The target is a putative transcriptional regulatory protein from Desulfurococcus.

Target sequence: MKYGLLTEKQYLVLKYRAQGLTQEEIARILGISRSTIAVIEKSALRKIRMAEETIRLYRLLHAAGYIDIPAGTHMAEIPGMLIKKADELGIKLKGDFNLIYGQLRLLIGARVTRLPRYVRAVIHSDGSYEFYLLT

Starting minibinder sequence: SVEREIQDYFKFFRSFLKGLRKYARTDPEFFAFSAPVFRQLLAYFNRDYGEYMTEADKRTFASFKRQFAALQ

Backbone model:
Amino acid sequence: MKYGLLTEKQYLVLKYRAQGLTQEEIARILGISRSTIAVIEKSALRKIRMAEETIRLYRLLHAAGYIDIPAGTHMAEIPGMLIKKADELGIKLKGDFNLIYGQLRLLIGARVTRLPRYVRAVIHSDGSYEFYLLT
Amino acid sequence: SVEREIQDYFKFFRSFLKGLRKYARTDPEFFAFSAPVFRQLLAYFNRDYGEYMTEADKRTFASFKRQFAALQ
């Protein structure tokens, strides 16, 4: 499939938007109305979001391992917990303590010292990892 | 206290920058992945703590921004 899930028009609209063109400019290039460009773009972006969600779900189903981190756990302890689990699985994480901690801070927030709610941390065999806020 | 929180973040920023300088030389792929995360952390910190920073804190924070810019 040449454009994956996108039609050729959907791909072209997204390509021109990535180049900084307005919907009106794209309409002139493609010889169709701006309102039609808006519909095409909306549909294309919806397809992109659905594909991203599908890939996320597939990765969750194929996780190599996980840890469950209860609310109240001190934020600074969490990277060590993840590194320890990865070592038990024989997996080299694609992150050091600082990167893991920084990513966690971006997810949870700057002013939180203890995890405010339950989190599942998922580890994949390629060394990638993800945090999920459950319940 | 808010000033202790700021100082804890500054300690964290110093550690992160040390890592980035190392990886800029030794692991360009990891540097390219990590640098955007650090940039976003600086922005979020400024959003949440900017109004609480003393003049000395502002100078220290500006120093982190300069050190990061120098790695680009």

All structures and binding outcomes described here were predicted by computation, and none was measured in the laboratory.

## Variant 1: V37->S

V37, in the binder's second helix, rested against target L99. Replacing it with serine sharply reduced predicted binding, and the starting design remained the parent sequence. The variant could not be placed reliably on the target, probably because a small polar side chain left a hydrophobic part of the interface poorly filled.

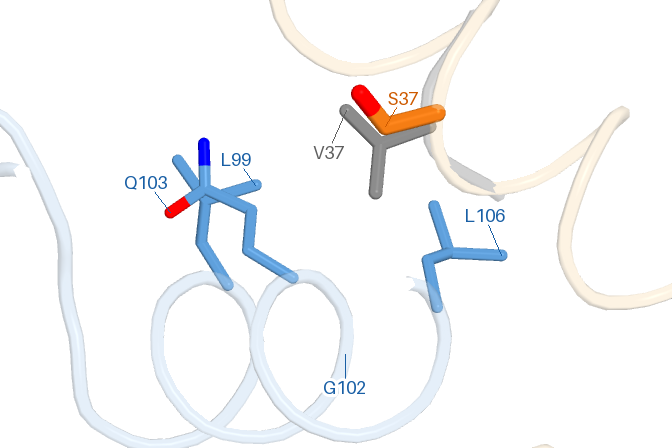
V37->S laid onto the parent's pose near target L99, G102, Q103 and L106, with the old side chain gray, the new one orange and target residues blue. Dashes in these pictures mark polar contacts in a single prediction; the text counts only contacts that most of the models share.

## Variant 2: Y49->A

Further along helix 2, Y49 lay against target A110 and R111 and hydrogen-bonded to the A110 backbone. With alanine there, predicted binding was essentially unchanged, and the substitution was not kept. A49 made no lasting contact with the target, which suggests that the tyrosine's interactions had contributed little.

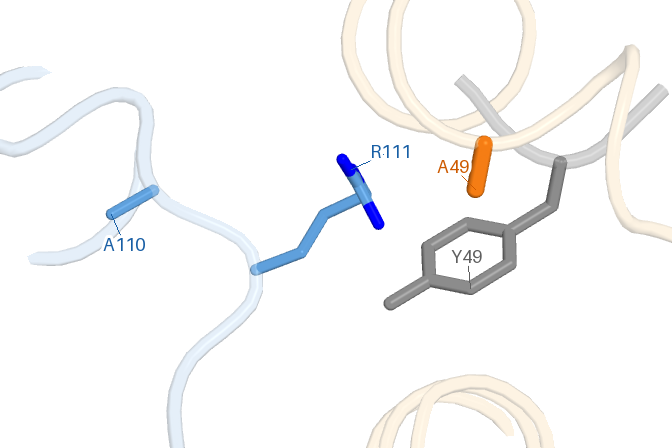
Y49->A beside target A110 and R111.

## Variant 3: F30->L

F30, also in helix 2, covered target G95 and D96 in a loop and L99 in the adjoining helix. The leucine variant was a far better predicted binder and became the parent sequence.

L30 only grazed target K94, G95 and L99. Elsewhere, binder Y23 settled against target D96 and binder V37 reached target Q103, while binder Y49 lost its hydrogen bond to the target backbone. The rigid ring may have crowded the loop, with the smaller leucine letting neighboring residues sit better.

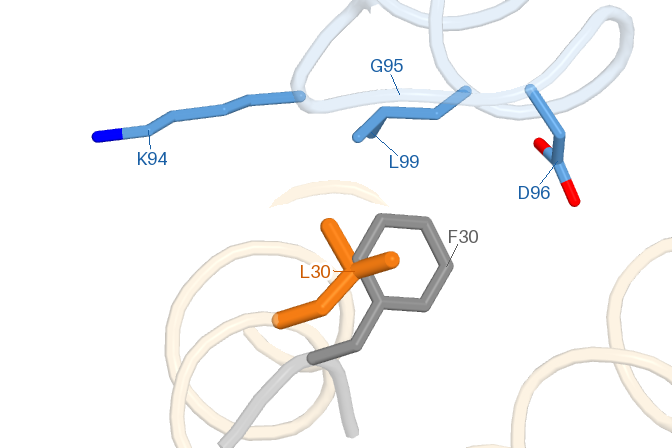
F30->L near target K94, G95, D96 and L99.

## Variant 4: Y44->L

Y44 in helix 2 contacted target L106, G109 and A110, where the target's helix gives way to a loop. Leucine improved predicted binding and was carried forward alongside L30. It kept the contacts with L106 and A110 but no longer reached G109. A compact aliphatic side chain probably fitted these nonpolar neighbors better than a large ring did.

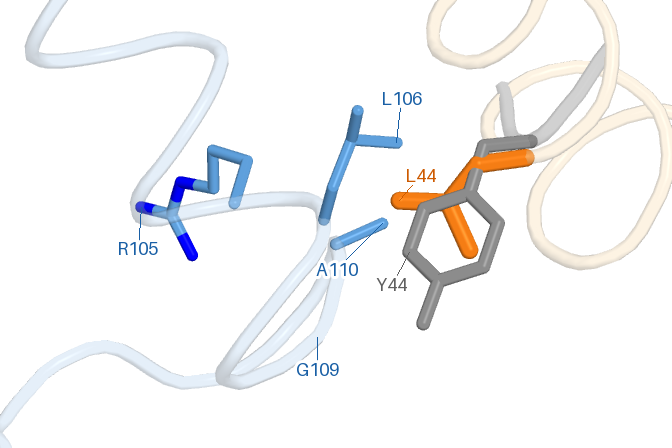
Y44->L among target R105, L106, G109 and A110.

## Variant 5: F12->A

In the binder's first helix, F12 lay across target N98, Y101 and G102. The alanine variant scored below the parent sequence and was dropped. A12 merely brushed N98. Binder V37 gained contact with target G102, and binder L41 shifted from target L106 to R105. Glycine leaves room on a helix surface, and alanine was probably too short to fill the space around G102 and Y101.

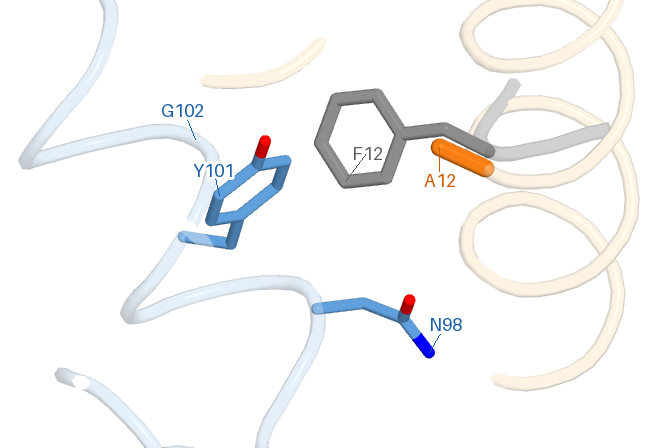
F12->A facing target N98, Y101 and G102.

## Variant 6: Y9->W

Y9 in helix 1 hydrogen-bonded to target R105 and to the backbone of target A110, which it also leaned against. Tryptophan left predicted binding about the same, so tyrosine stayed. W9 preserved both interactions with A110 and lay against R105 in place of hydrogen-bonding to it. Either ring, with its hydrogen-bond donor, appeared to suit this site.

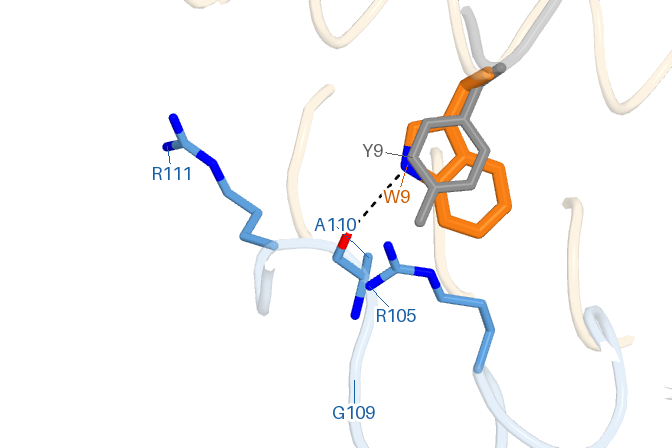
Y9->W near target R105, G109, A110 and R111.

## Variant 7: D48->T

D48 in helix 2 touched target A110 and R111. The threonine variant scored level with the parent sequence and was not adopted. T48 touched the same residues, suggesting that the negative charge mattered little despite the nearby arginine.

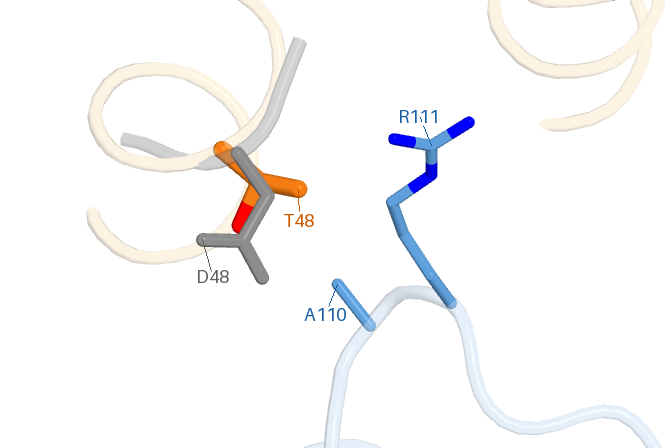
D48->T beside target A110 and R111.

## Variant 8: D48->E

The same aspartate, next to target A110 and R111, was lengthened to glutamate. Predicted binding hardly moved, and D48 was retained. E48 kept contact with A110 alone. Together with the threonine result, this pointed to a tolerant position where extra reach brought no benefit.

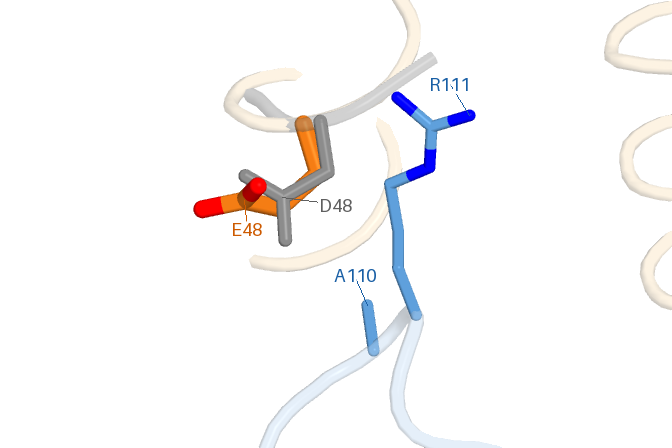
D48->E beside target A110 and R111.

## Variant 9: S15->Y

S15 in helix 1 made only glancing contact with target N98 in the parent sequence. Tyrosine made no appreciable difference to predicted binding and was set aside. Y15 touched N98 just as lightly, so its added bulk probably lay mostly outside the interface.

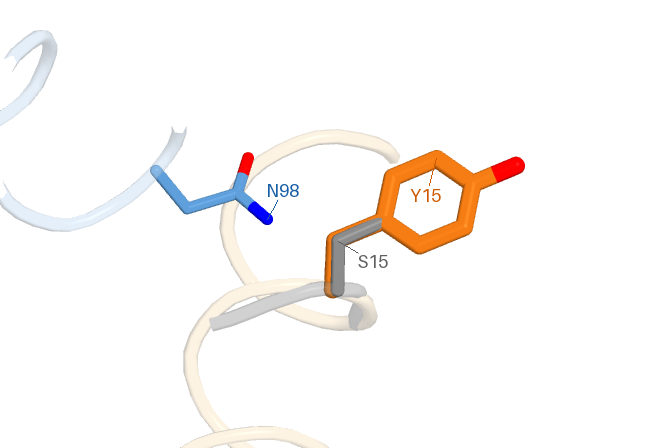
S15->Y near target N98.

## Variant 10: G19->E

G19 in helix 1 had no consistent contact with the target. The glutamate variant was neither a better nor a poorer predicted binder, and glycine stayed.

E19 nevertheless lay against target D96 and N98, and hydrogen-bonded to the N98 side chain and the backbone of N98 and L99. Binder K22 gained a salt bridge to D96, binder Y23 a hydrogen bond to its backbone, and binder L30 firmer contact with target K94. Repulsion between E19 and the nearby D96, along with the cost of stripping water from a carboxylate, may have cancelled these gains.

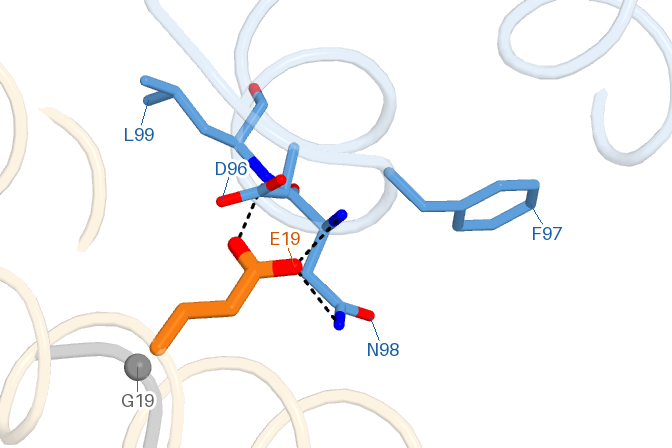
G19->E near target D96, F97, N98 and L99.

## Variant 11: F12->L

Binder F12, which covered target N98, Y101 and G102, was this time replaced by leucine. Predicted binding held steady, and the parent sequence was kept. L12 retained N98 and Y101, while binder V37 picked up G102. Binder L41 lost target L106, as it had with A12, so that loss alone was unlikely to explain the alanine result. Sufficient hydrophobic bulk at position 12 seemed to matter more than aromaticity.

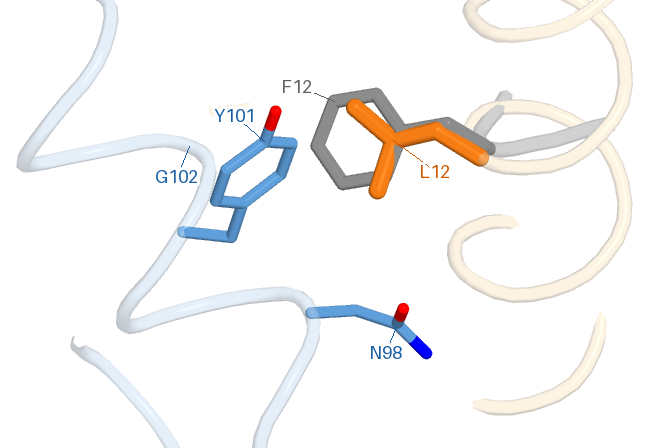
F12->L facing target N98, Y101 and G102.

## Variant 12: Y49->L

In the parent sequence, binder Y49 by now rested only on target R111. The leucine variant scored about the same and was not taken forward. L49 still touched R111, although binder D48 no longer did. Like the alanine result, this suggested that little depended on the side chain at position 49.

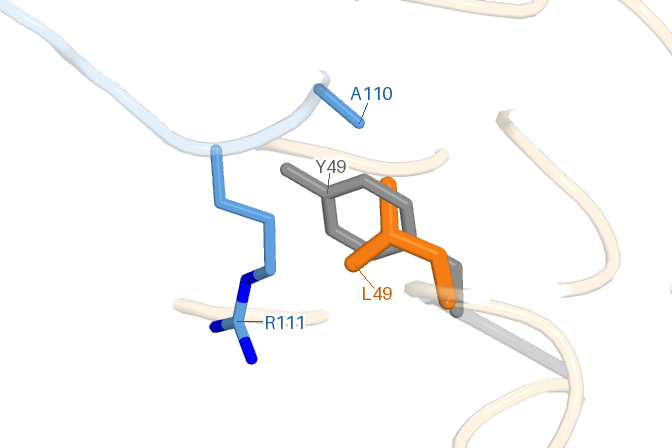
Y49->L beside target A110 and R111.

## Variant 13: L41->P

L41, within helix 2, sat against target G102 and L106. Proline produced a much poorer predicted binder and was rejected. No dependable bound arrangement emerged. Proline lacks the backbone hydrogen-bond donor that a helix needs, so it probably distorted helix 2 as well as removing a hydrophobic contact. This variant could not separate the two effects.

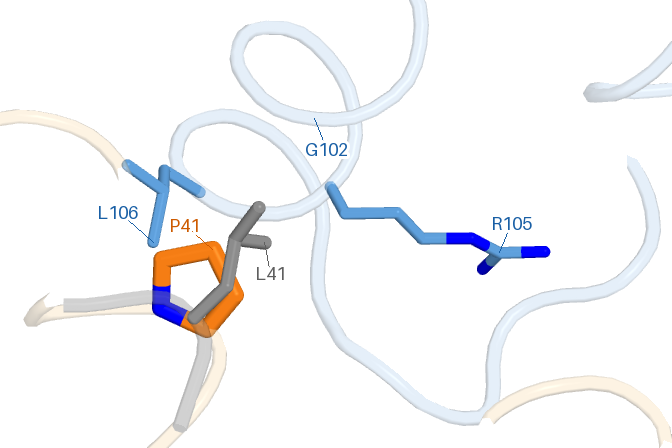
L41->P laid onto the parent's pose near target G102, R105 and L106.

## Variant 14: L44->F

Binder L44 contacted target L106 and A110. Predicted binding was reduced with phenylalanine, and leucine stayed. F44 spread across target R105, L106, G109 and A110, while binder D48 lost contact with target R111. Both phenylalanine and tyrosine had now scored below leucine, which implicated the ring's size or shape more than the tyrosine hydroxyl. Touching more of the target did not amount to a better predicted fit.

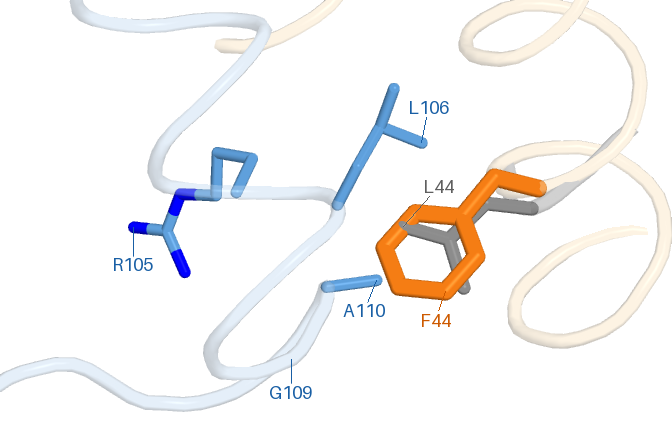
L44->F among target R105, L106, G109 and A110.

## Variant 15: V2->W

V2, at the start of helix 1, only skimmed target R111. Tryptophan left predicted binding effectively unchanged and was not retained. W2 lay more fully against R111, but contact between a helix end and a flexible loop arginine may have been too exposed to add much.

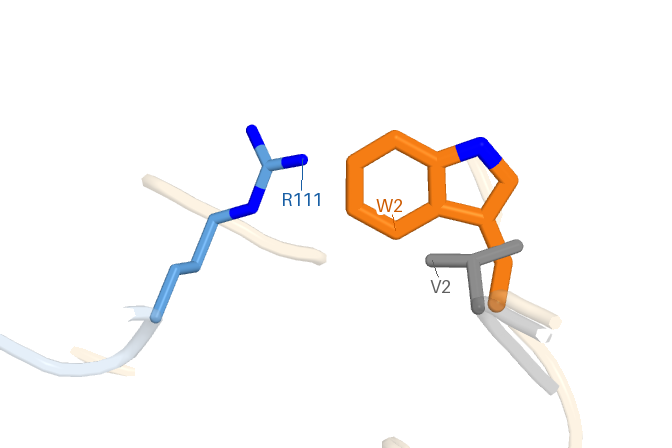
V2->W near target R111.

## Variant 16: Y9->Q

Glutamine replaced binder Y9, whose ring touched target A110 and which hydrogen-bonded to target R105 and the A110 backbone. This variant was a poorer predicted binder, so tyrosine remained. Q9 kept only a faint contact with R105. Since tryptophan had been tolerated, the site probably needed the reach and surface of a ring, which a flexible polar side chain could not supply.

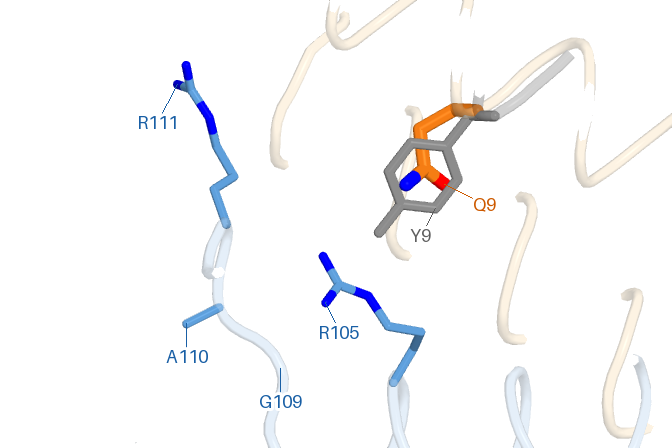
Y9->Q near target R105, G109, A110 and R111.

## What the predictions favor

The best design was variant 4, which carried F30->L + Y44->L and was a far better predicted binder than the starting design.

Final sequence: SVEREIQDYFKFFRSFLKGLRKYARTDPELFAFSAPVFRQLLALFNRDYGEYMTEADKRTFASFKRQFAALQ

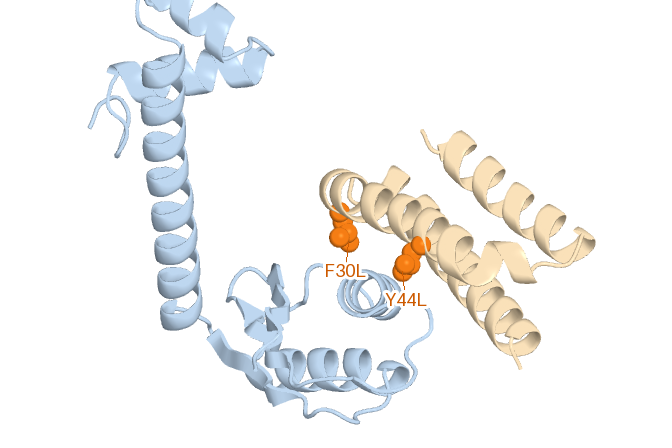
The final complex, with the target pale blue, the binder pale orange and the side chains from F30->L + Y44->L as orange spheres.

In the confidently modelled final complex, two binder helices covered the target helix from N98 to L106 and its flanking loops. Binder F16, F33 and V37 gathered around target L99, binder F12 covered target N98, Y101 and G102, and binder Q40, L41 and L44 met target L106. Polar contacts bordered this patch, with binder Y23 hydrogen-bonded to target D96, binder Y9 to target R105 and the A110 backbone, and binder E5 in a salt bridge with target R111. Binder E5, F16, Y23, F33 and Q40 were never varied, so their importance rests on modelled contacts alone.

The predictions favor a hydrophobic binder face with well-matched side-chain sizes: leucine at 30 and 44, valine at 37, leucine in an unbroken helix at 41, and phenylalanine or leucine at 12. At position 9 they favor an aromatic hydrogen-bond donor, either tyrosine or tryptophan. Positions 2, 15, 19, 48 and 49 accepted the substitutions tried without benefit, even where contacts were added. The predictions argue against phenylalanine at 30, phenylalanine or tyrosine at 44, alanine at 12 and glutamine at 9, and they weigh heavily against serine at 37 and proline at 41.